# Nanobody mutations against an ABM domain-containing protein from Vanrija

Target, the Vanrija ABM domain-containing protein (possibly one domain of it): MVWVTAAARQPPSPTHTMVFALVASFRAVDAAAAERIVDLLGKVRNFALSADEPGTLVYNPARKAADSLDFVVYEEYVDQAALGAHVTSTQFKTLEGEADKLFVGGKEGLKIEYVNRF

Starting nanobody, numbered sequentially rather than by an antibody scheme: QVQLQESGGGLVQAGGSLRLSCAASGRTSSLEGIGWFRQAPGKEREFVTAIVWSTGSTNYADSVKGRFTISRDNAKNTAYLQMNSLKPEDTAVYYCAGLEIEVTDTIRLKDYWGQGTQVTVSS

The predicted pose of the binder on its target:
Amino acid sequence: MVWVTAAARQPPSPTHTMVFALVASFRAVDAAAAERIVDLLGKVRNFALSADEPGTLVYNPARKAADSLDFVVYEEYVDQAALGAHVTSTQFKTLEGEADKLFVGGKEGLKIEYVNRF
Amino acid sequence: QVQLQESGGGLVQAGGSLRLSCAASGRTSSLEGIGWFRQAPGKEREFVTAIVWSTGSTNYADSVKGRFTISRDNAKNTAYLQMNSLKPEDTAVYYCAGLEIEVTDTIRLKDYWGQGTQVTVSS
Repeated sequence: MVWVTAAARQPPSPTHTMVFALVASFRAVDAAAAERIVDLLGKVRNFALSADEPGTLVYNPARKAADSLDFVVYEEYVDQAALGAHVTSTQFKTLEGEADKLFVGGKEGLKIEYVNRF
Repeated sequence: QVQLQESGGGLVQAGGSLRLSCAASGRTSSLEGIGWFRQAPGKEREFVTAIVWSTGSTNYADSVKGRFTISRDNAKNTAYLQMNSLKPEDTAVYYCAGLEIEVTDTIRLKDYWGQGTQVTVSS
């Protein structure tokens, strides 16, 4: 025997949007590489936040300290397809193409972690 | 798990046109995009153009804007590169590349590469 009682009415929740949030991290091989990365990553950020990538909601690059070789980027996308658009952009492909020269560990030194925004 | 096969390369005079094809097979539903890269002798491989599979959105390197057009045929799992107004500087091996984004507790950007097709533009 199962009873179903009327639940208390709740106001509509905001639509639960599954933002696709991630943290990318990597280390420059030296100070000159770090300066090059700042330049390239600035171009990536500018394009990512432009109307040409409408699915990119957040793109915040940072260094772990002012002169650190360690970089992190916090990123949010409306979905995985929006991340696909980002990583196929000219600007991203230019940075990725220099990774073997610029990153400790080359392209494999780029680590990307899916995170749950709260 | 994705195989890519380029075709359509060849020898063409400057000012001419070629159309390259990139046929994808295998687990193609996992692809986020298809792109074209090229490598001239003694140079590093460079990005040419890409198309986002789901939306059809396109990106072009500055050196090819207005001359090259990428398109797709989802029913055939094929991307096309229409190359017009070709210049000797466009001479290269052209590679088709597919991008898969693998999401687990981490994210991996997986690239699949074709074997390349030679494009030679003579004066």

All structures and effects described here were computed, and none rests on a binding measurement.

## Round 1: N59H

The first mutation put histidine in place of the nanobody's N59, a CDR2 residue that rested against S89 in a target loop. The predicted effect was strongly negative. The variant had no reliable binding pose, perhaps because a ring was too bulky for the space asparagine occupied.

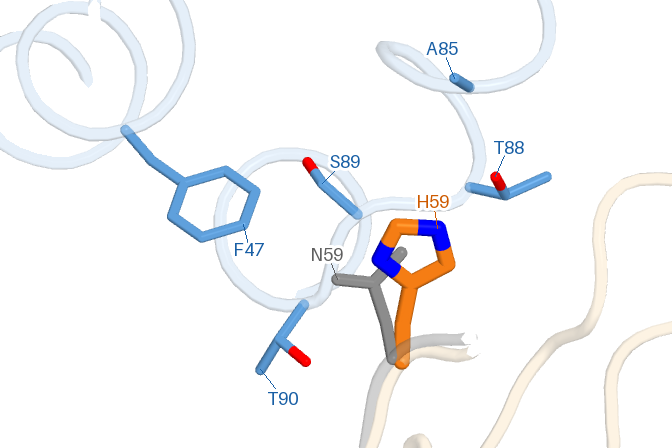
N59H overlaid on the earlier pose near target T88 and S89, with the old side chain gray, the new one orange and target residues blue. These views use one predicted model apiece and draw its polar contacts as dashes; a bond that most other predictions lack is treated as absent in the text.

## Round 2: L109F

In CDR3, L109 lay against the target's V87, F92 and I112, a hydrophobic patch where helical and strand residues met. Phenylalanine was computed to be highly unfavorable. The complex could not be modelled with confidence, suggesting that this patch required leucine's size and shape as well as its hydrophobicity.

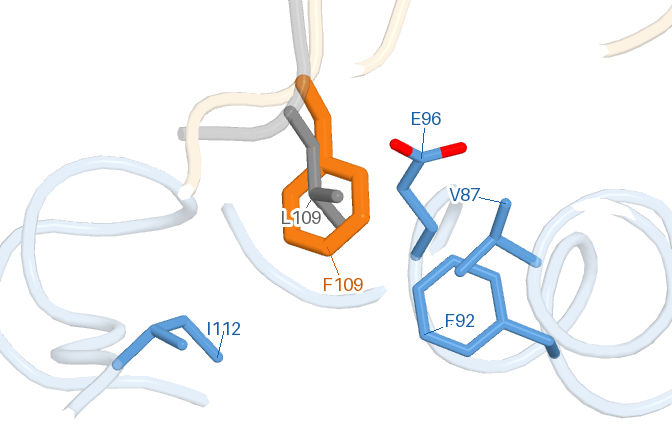
L109F with target V87, F92, E96 and I112.

## Round 3: S30I

S30, in CDR1, had no consistent contact with the target. Changing it to isoleucine was computed to be favorable, and this variant became the incumbent, the best design so far and the base for further mutation. I30 made no lasting contact either, so the interface did not explain the gain.

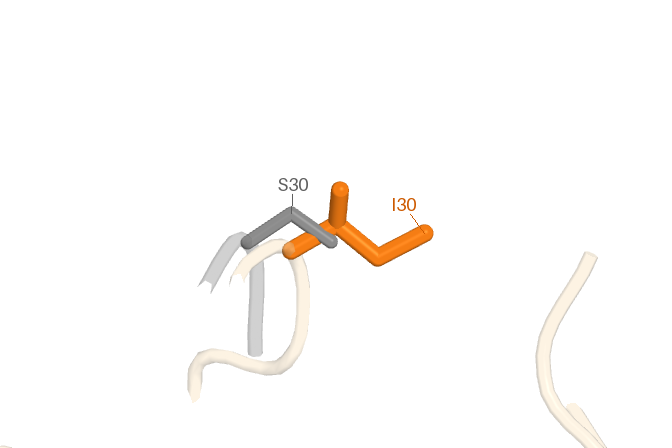
S30I, with no target residue near enough to draw.

## Round 4: I107L

The side chain of CDR3 residue I107 met the target's strand residues L22, I112 and Y114, while its backbone hydrogen-bonded to that of I112. Leucine had a large negative predicted effect, and no dependable pose emerged. The two residues are isomers, so branching probably mattered: isoleucine branches at the beta carbon, which suits an extended backbone paired with a strand.

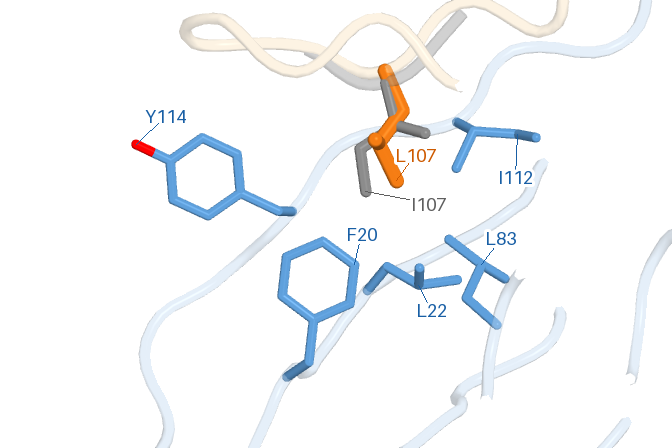
I107L with target F20, L22, L83, I112 and Y114.

## Round 5: N59F

Phenylalanine was tried at nanobody position 59, where asparagine touched the target's S89. It was computed to be very unfavorable. As with histidine, the nanobody's placement became uncertain. Both a polar and a nonpolar ring had now fared badly, consistent with limited room or a need for asparagine's amide.

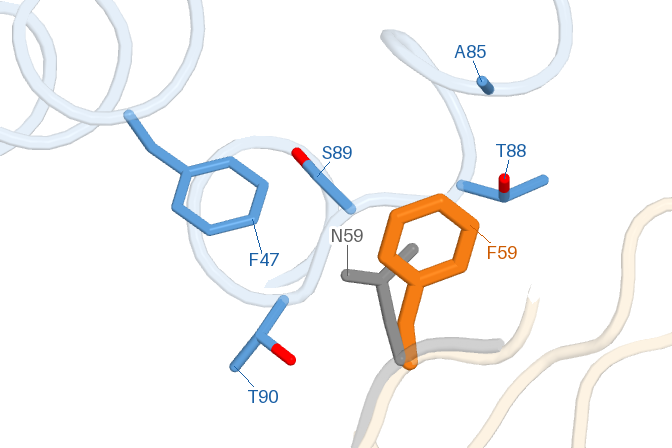
N59F overlaid on the earlier pose, near target A85, T88, S89 and T90.

## Round 6: V103T

This mutation exchanged a methyl for a hydroxyl on V103, a CDR3 residue in contact with the target's F20. The predicted effect was sharply negative, and the model gave no trustworthy pose. Since threonine nearly matches valine in shape, the likely cost was added polarity beside the aromatic ring.

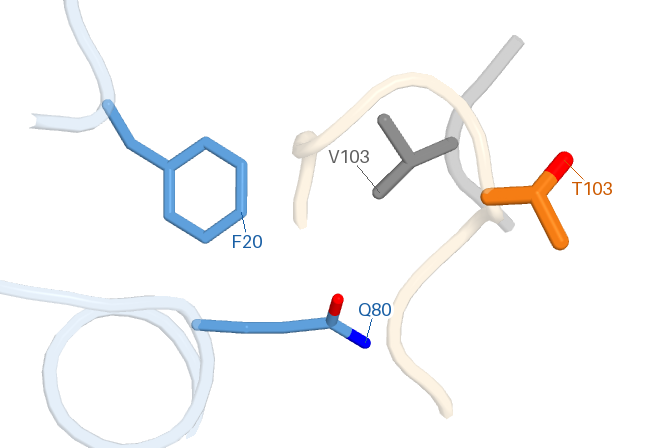
V103T overlaid on the earlier pose, with target F20 and Q80.

## Round 7: D105L

D105 of CDR3 only grazed the target's Y114. Its replacement with leucine was computed to be strongly unfavorable. No convincing complex was obtained, and so light a contact did little to explain why. A larger, wholly nonpolar side chain may have been a poor fit for this part of the loop.

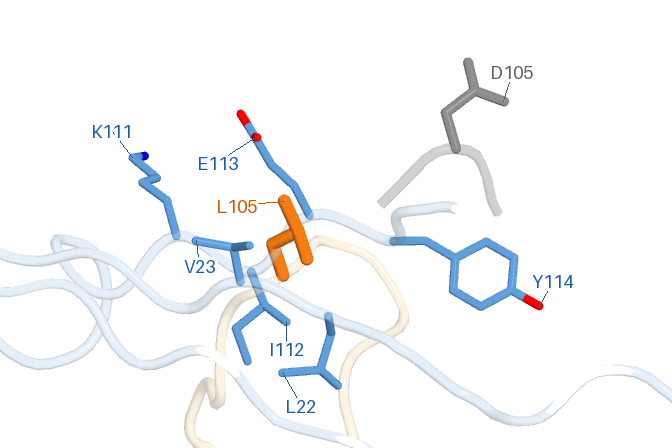
D105L overlaid on the earlier pose, near target I112, E113 and Y114.

## Round 8: A50W

Tryptophan, the largest amino acid, replaced A50, whose methyl group in CDR2 sat against T88 on a target helix. The result was a large negative predicted effect. The binding pose could no longer be assigned, most plausibly because an indole ring could not fit where the surfaces approached so closely.

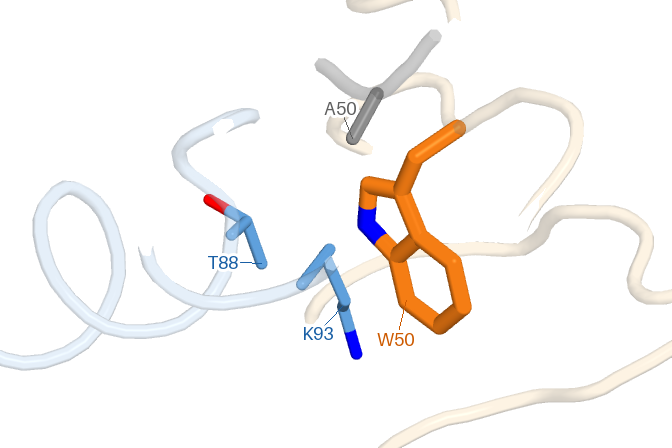
A50W with target T88 and K93.

## Round 9: V103N

The nanobody's V103, still packed against the target's F20, was changed to asparagine. This was computed to be highly unfavorable and left the pose unresolved. An amide is a poor substitute for a hydrocarbon surface, and the agreement with threonine suggested that F20 needed a nonpolar partner.

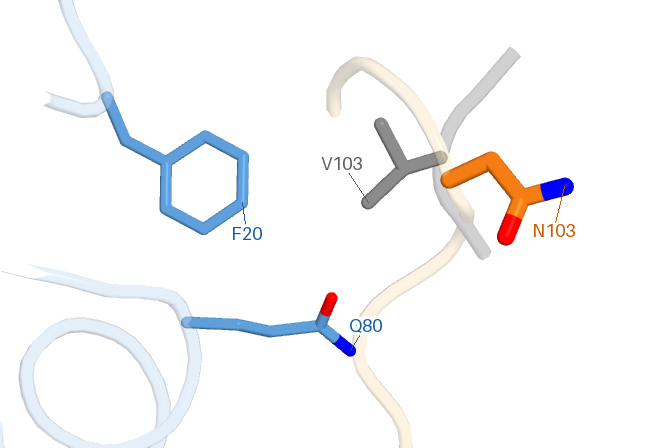
V103N overlaid on the earlier pose, with target F20 and Q80.

## Round 10: G33A

G33 in CDR1 made no regular contact with the target, and alanine added one methyl group to it. The predicted effect was strongly positive, making this variant, which retained S30I, the incumbent.

A33 itself only brushed the target's T88, but contacts appeared elsewhere. The nanobody's E32 gained a hydrogen bond to the backbone of target A81, its V52 packed against that same alanine, and its V103 reached target Y114. Alanine allows fewer backbone conformations than glycine, so it may have steadied CDR1 and helped the neighboring loops settle against the target.

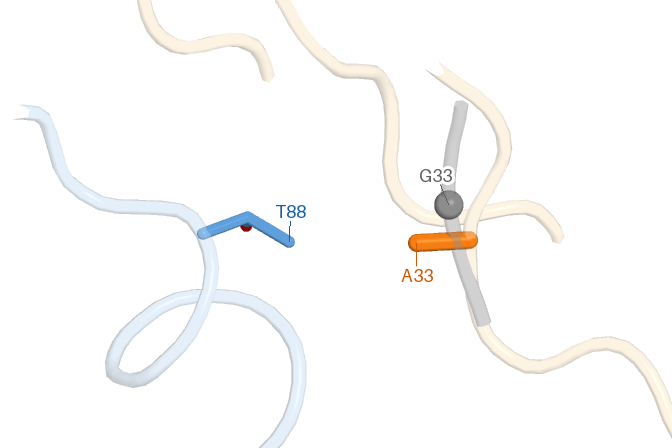
G33A with target T88.

## Round 11: D111N

CDR3 residue D111 formed a salt bridge with the target's K107 but also lay near the like-charged target residue E96. Neutralizing it to asparagine was computed to be unfavorable. N111 kept no stable contact with the target, which suggested that the lost attraction had been worth more than relief from the repulsion.

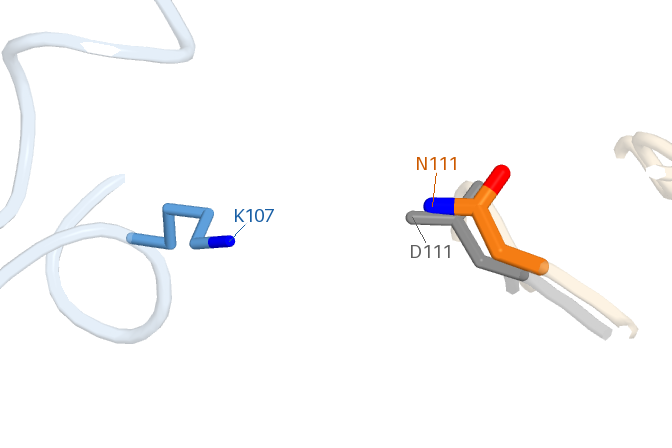
D111N with target K107.

## Round 12: A50K

Lysine was substituted for the nanobody's A50, which abutted the target's T88. The predicted effect was markedly negative, with no credible pose. Lysine is flexible but long, and its charge is costly to bury. Together with tryptophan, it pointed to a site with room for only a small residue.

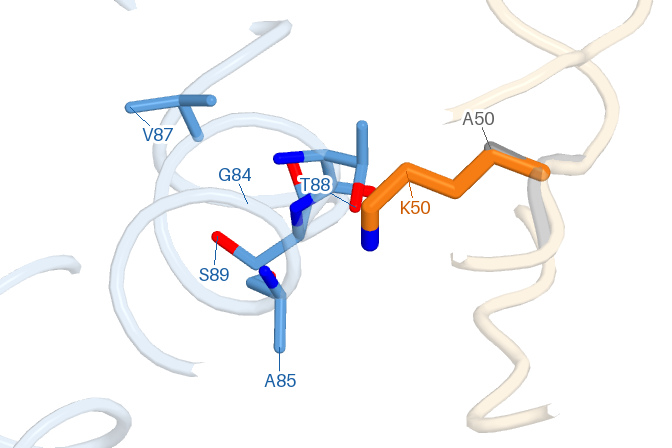
A50K overlaid on the earlier pose, near target G84, A85, V87, T88 and S89.

## Round 13: A33T

The nanobody's A33, in light contact with the target's T88, became threonine. That change was computed to be very unfavorable, and the complex lost its well-defined arrangement. The position seemed to have a narrow tolerance: one methyl improved on glycine, whereas a branched, polar side chain probably crowded the target helix or distorted CDR1.

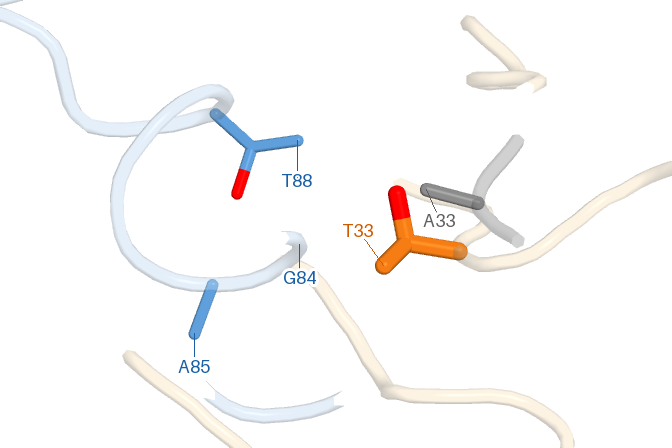
A33T with target G84, A85 and T88.

## Round 14: D105T

In the incumbent, the nanobody's D105 shared a backbone-to-backbone hydrogen bond with the target's Y114. Threonine was computed to be about neutral, and the incumbent was kept. T105 only skimmed target E113 and Y114, and the nanobody's V103 lost its packing on Y114, at little apparent cost. Given the earlier leucine result, the position may have needed a small polar residue more than a charge.

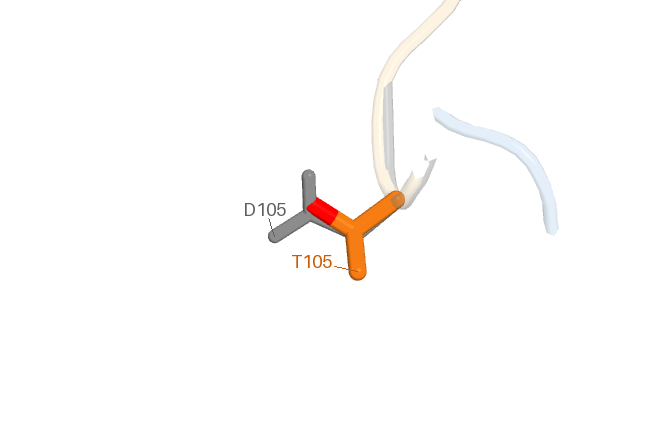
D105T, with no target residue near enough to draw.

## Round 15: E32I

E32 in CDR1 packed against the target's Q80 and hydrogen-bonded both to it and to the backbone of A81. With isoleucine, the predicted effect was strongly negative. No secure pose remained. A hydrocarbon side chain cannot form hydrogen bonds, so the mutation probably removed a polar anchor on this helix.

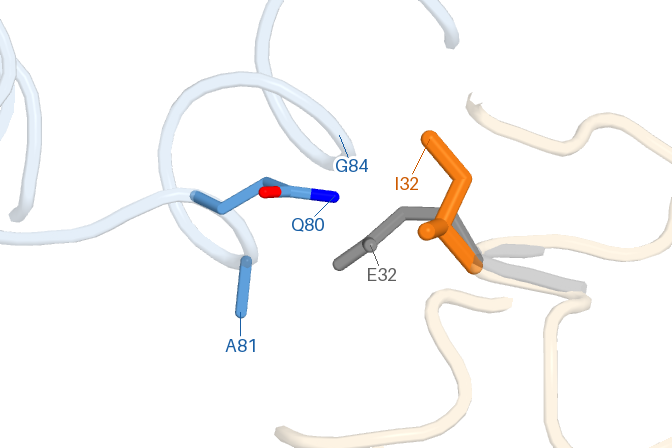
E32I overlaid on the earlier pose, with target Q80, A81 and G84.

## Round 16: L99T

L99 of CDR3, which made only glancing contact with the target's V87 and T88, was shortened to threonine. This was computed to be highly unfavorable. The pose shifted, leaving T99 just touching target K93. The nanobody also lost the packing of N59 on T88, that of V103 on F20, and the backbone bond from D105 to Y114. Such scattered losses suggested that leucine had supported the shape of the binding surface.

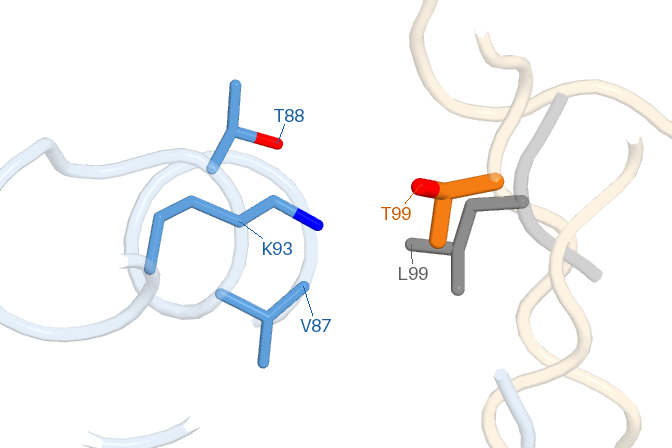
L99T with target V87, T88 and K93.

## Round 17: V103D

Aspartate replaced the nanobody's V103, which by now packed against both F20 and Y114 of the target. The predicted effect was large and negative. D103 still touched Y114 and hydrogen-bonded to it, but no longer packed on F20. Hydrogen bonds from the nanobody's E32, I101 and D105, to target A81, Q80 and Y114 respectively, also disappeared. As with threonine and asparagine, polarity appeared ill suited to this aromatic site, even with a new bond to offset it.

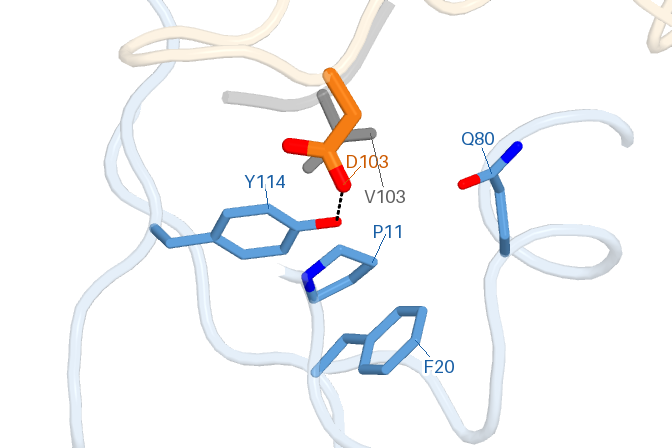
V103D with target P11, F20, Q80 and Y114.

## Round 18: N59A

The nanobody's N59, which in the incumbent hydrogen-bonded to the backbone of target A85 and T88 and packed on T88 and S89, was trimmed to alanine. The mutation was computed to be strongly unfavorable and gave no reliable pose. Bulk alone therefore could not explain the results here. Histidine, phenylalanine and alanine all lacked the compact amide that probably secured CDR2 to the helix.

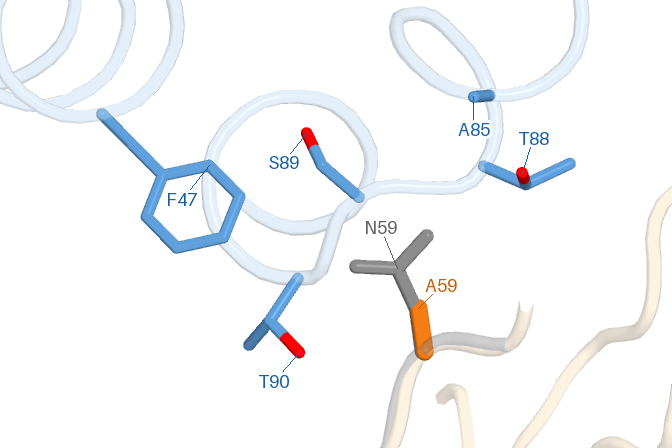
N59A overlaid on the earlier pose, near target A85, T88, S89 and T90.

## Final design

The best design overall carried S30I and G33A. Its interface was modelled with confidence, and it was computed to be far more favorable than the starting nanobody.

Final sequence: QVQLQESGGGLVQAGGSLRLSCAASGRTSILEAIGWFRQAPGKEREFVTAIVWSTGSTNYADSVKGRFTISRDNAKNTAYLQMNSLKPEDTAVYYCAGLEIEVTDTIRLKDYWGQGTQVTVSS

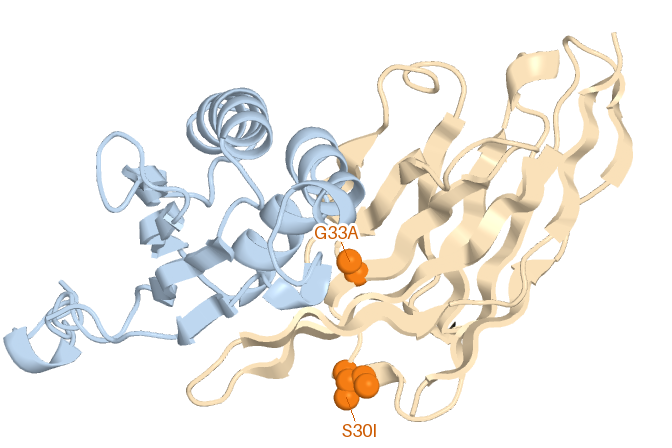
The final complex, with the target pale blue, the nanobody pale orange and the side chains at positions 30 and 33 as orange spheres.

## What the target wants from a binder

The predictions favored precisely shaped hydrophobic residues in CDR3: V103 against target F20 and Y114, I107 against the strands with its backbone paired to target I112, and L109 against target V87, F92 and I112. L99 appeared to support this surface.

They also favored specific polar partners: E32 for target Q80 and A81, N59 for the backbone of target A85 and T88, and an acidic residue at 111 for target K107. Beside target T88, alanine was preferred at nanobody positions 33 and 50. Position 105 accepted aspartate or threonine, and I30 helped for reasons the contacts left open. The nanobody's F37, F47, V52, Y60 and I101 also touched the target but were never varied.

The changes to avoid, by these predictions, were polarity at 103, anything bulkier than alanine at 33 or 50, leucine at 105, threonine at 99, removal of the polar groups at 32 and 59 or the charge at 111, and even conservative-looking swaps at 107 and 109.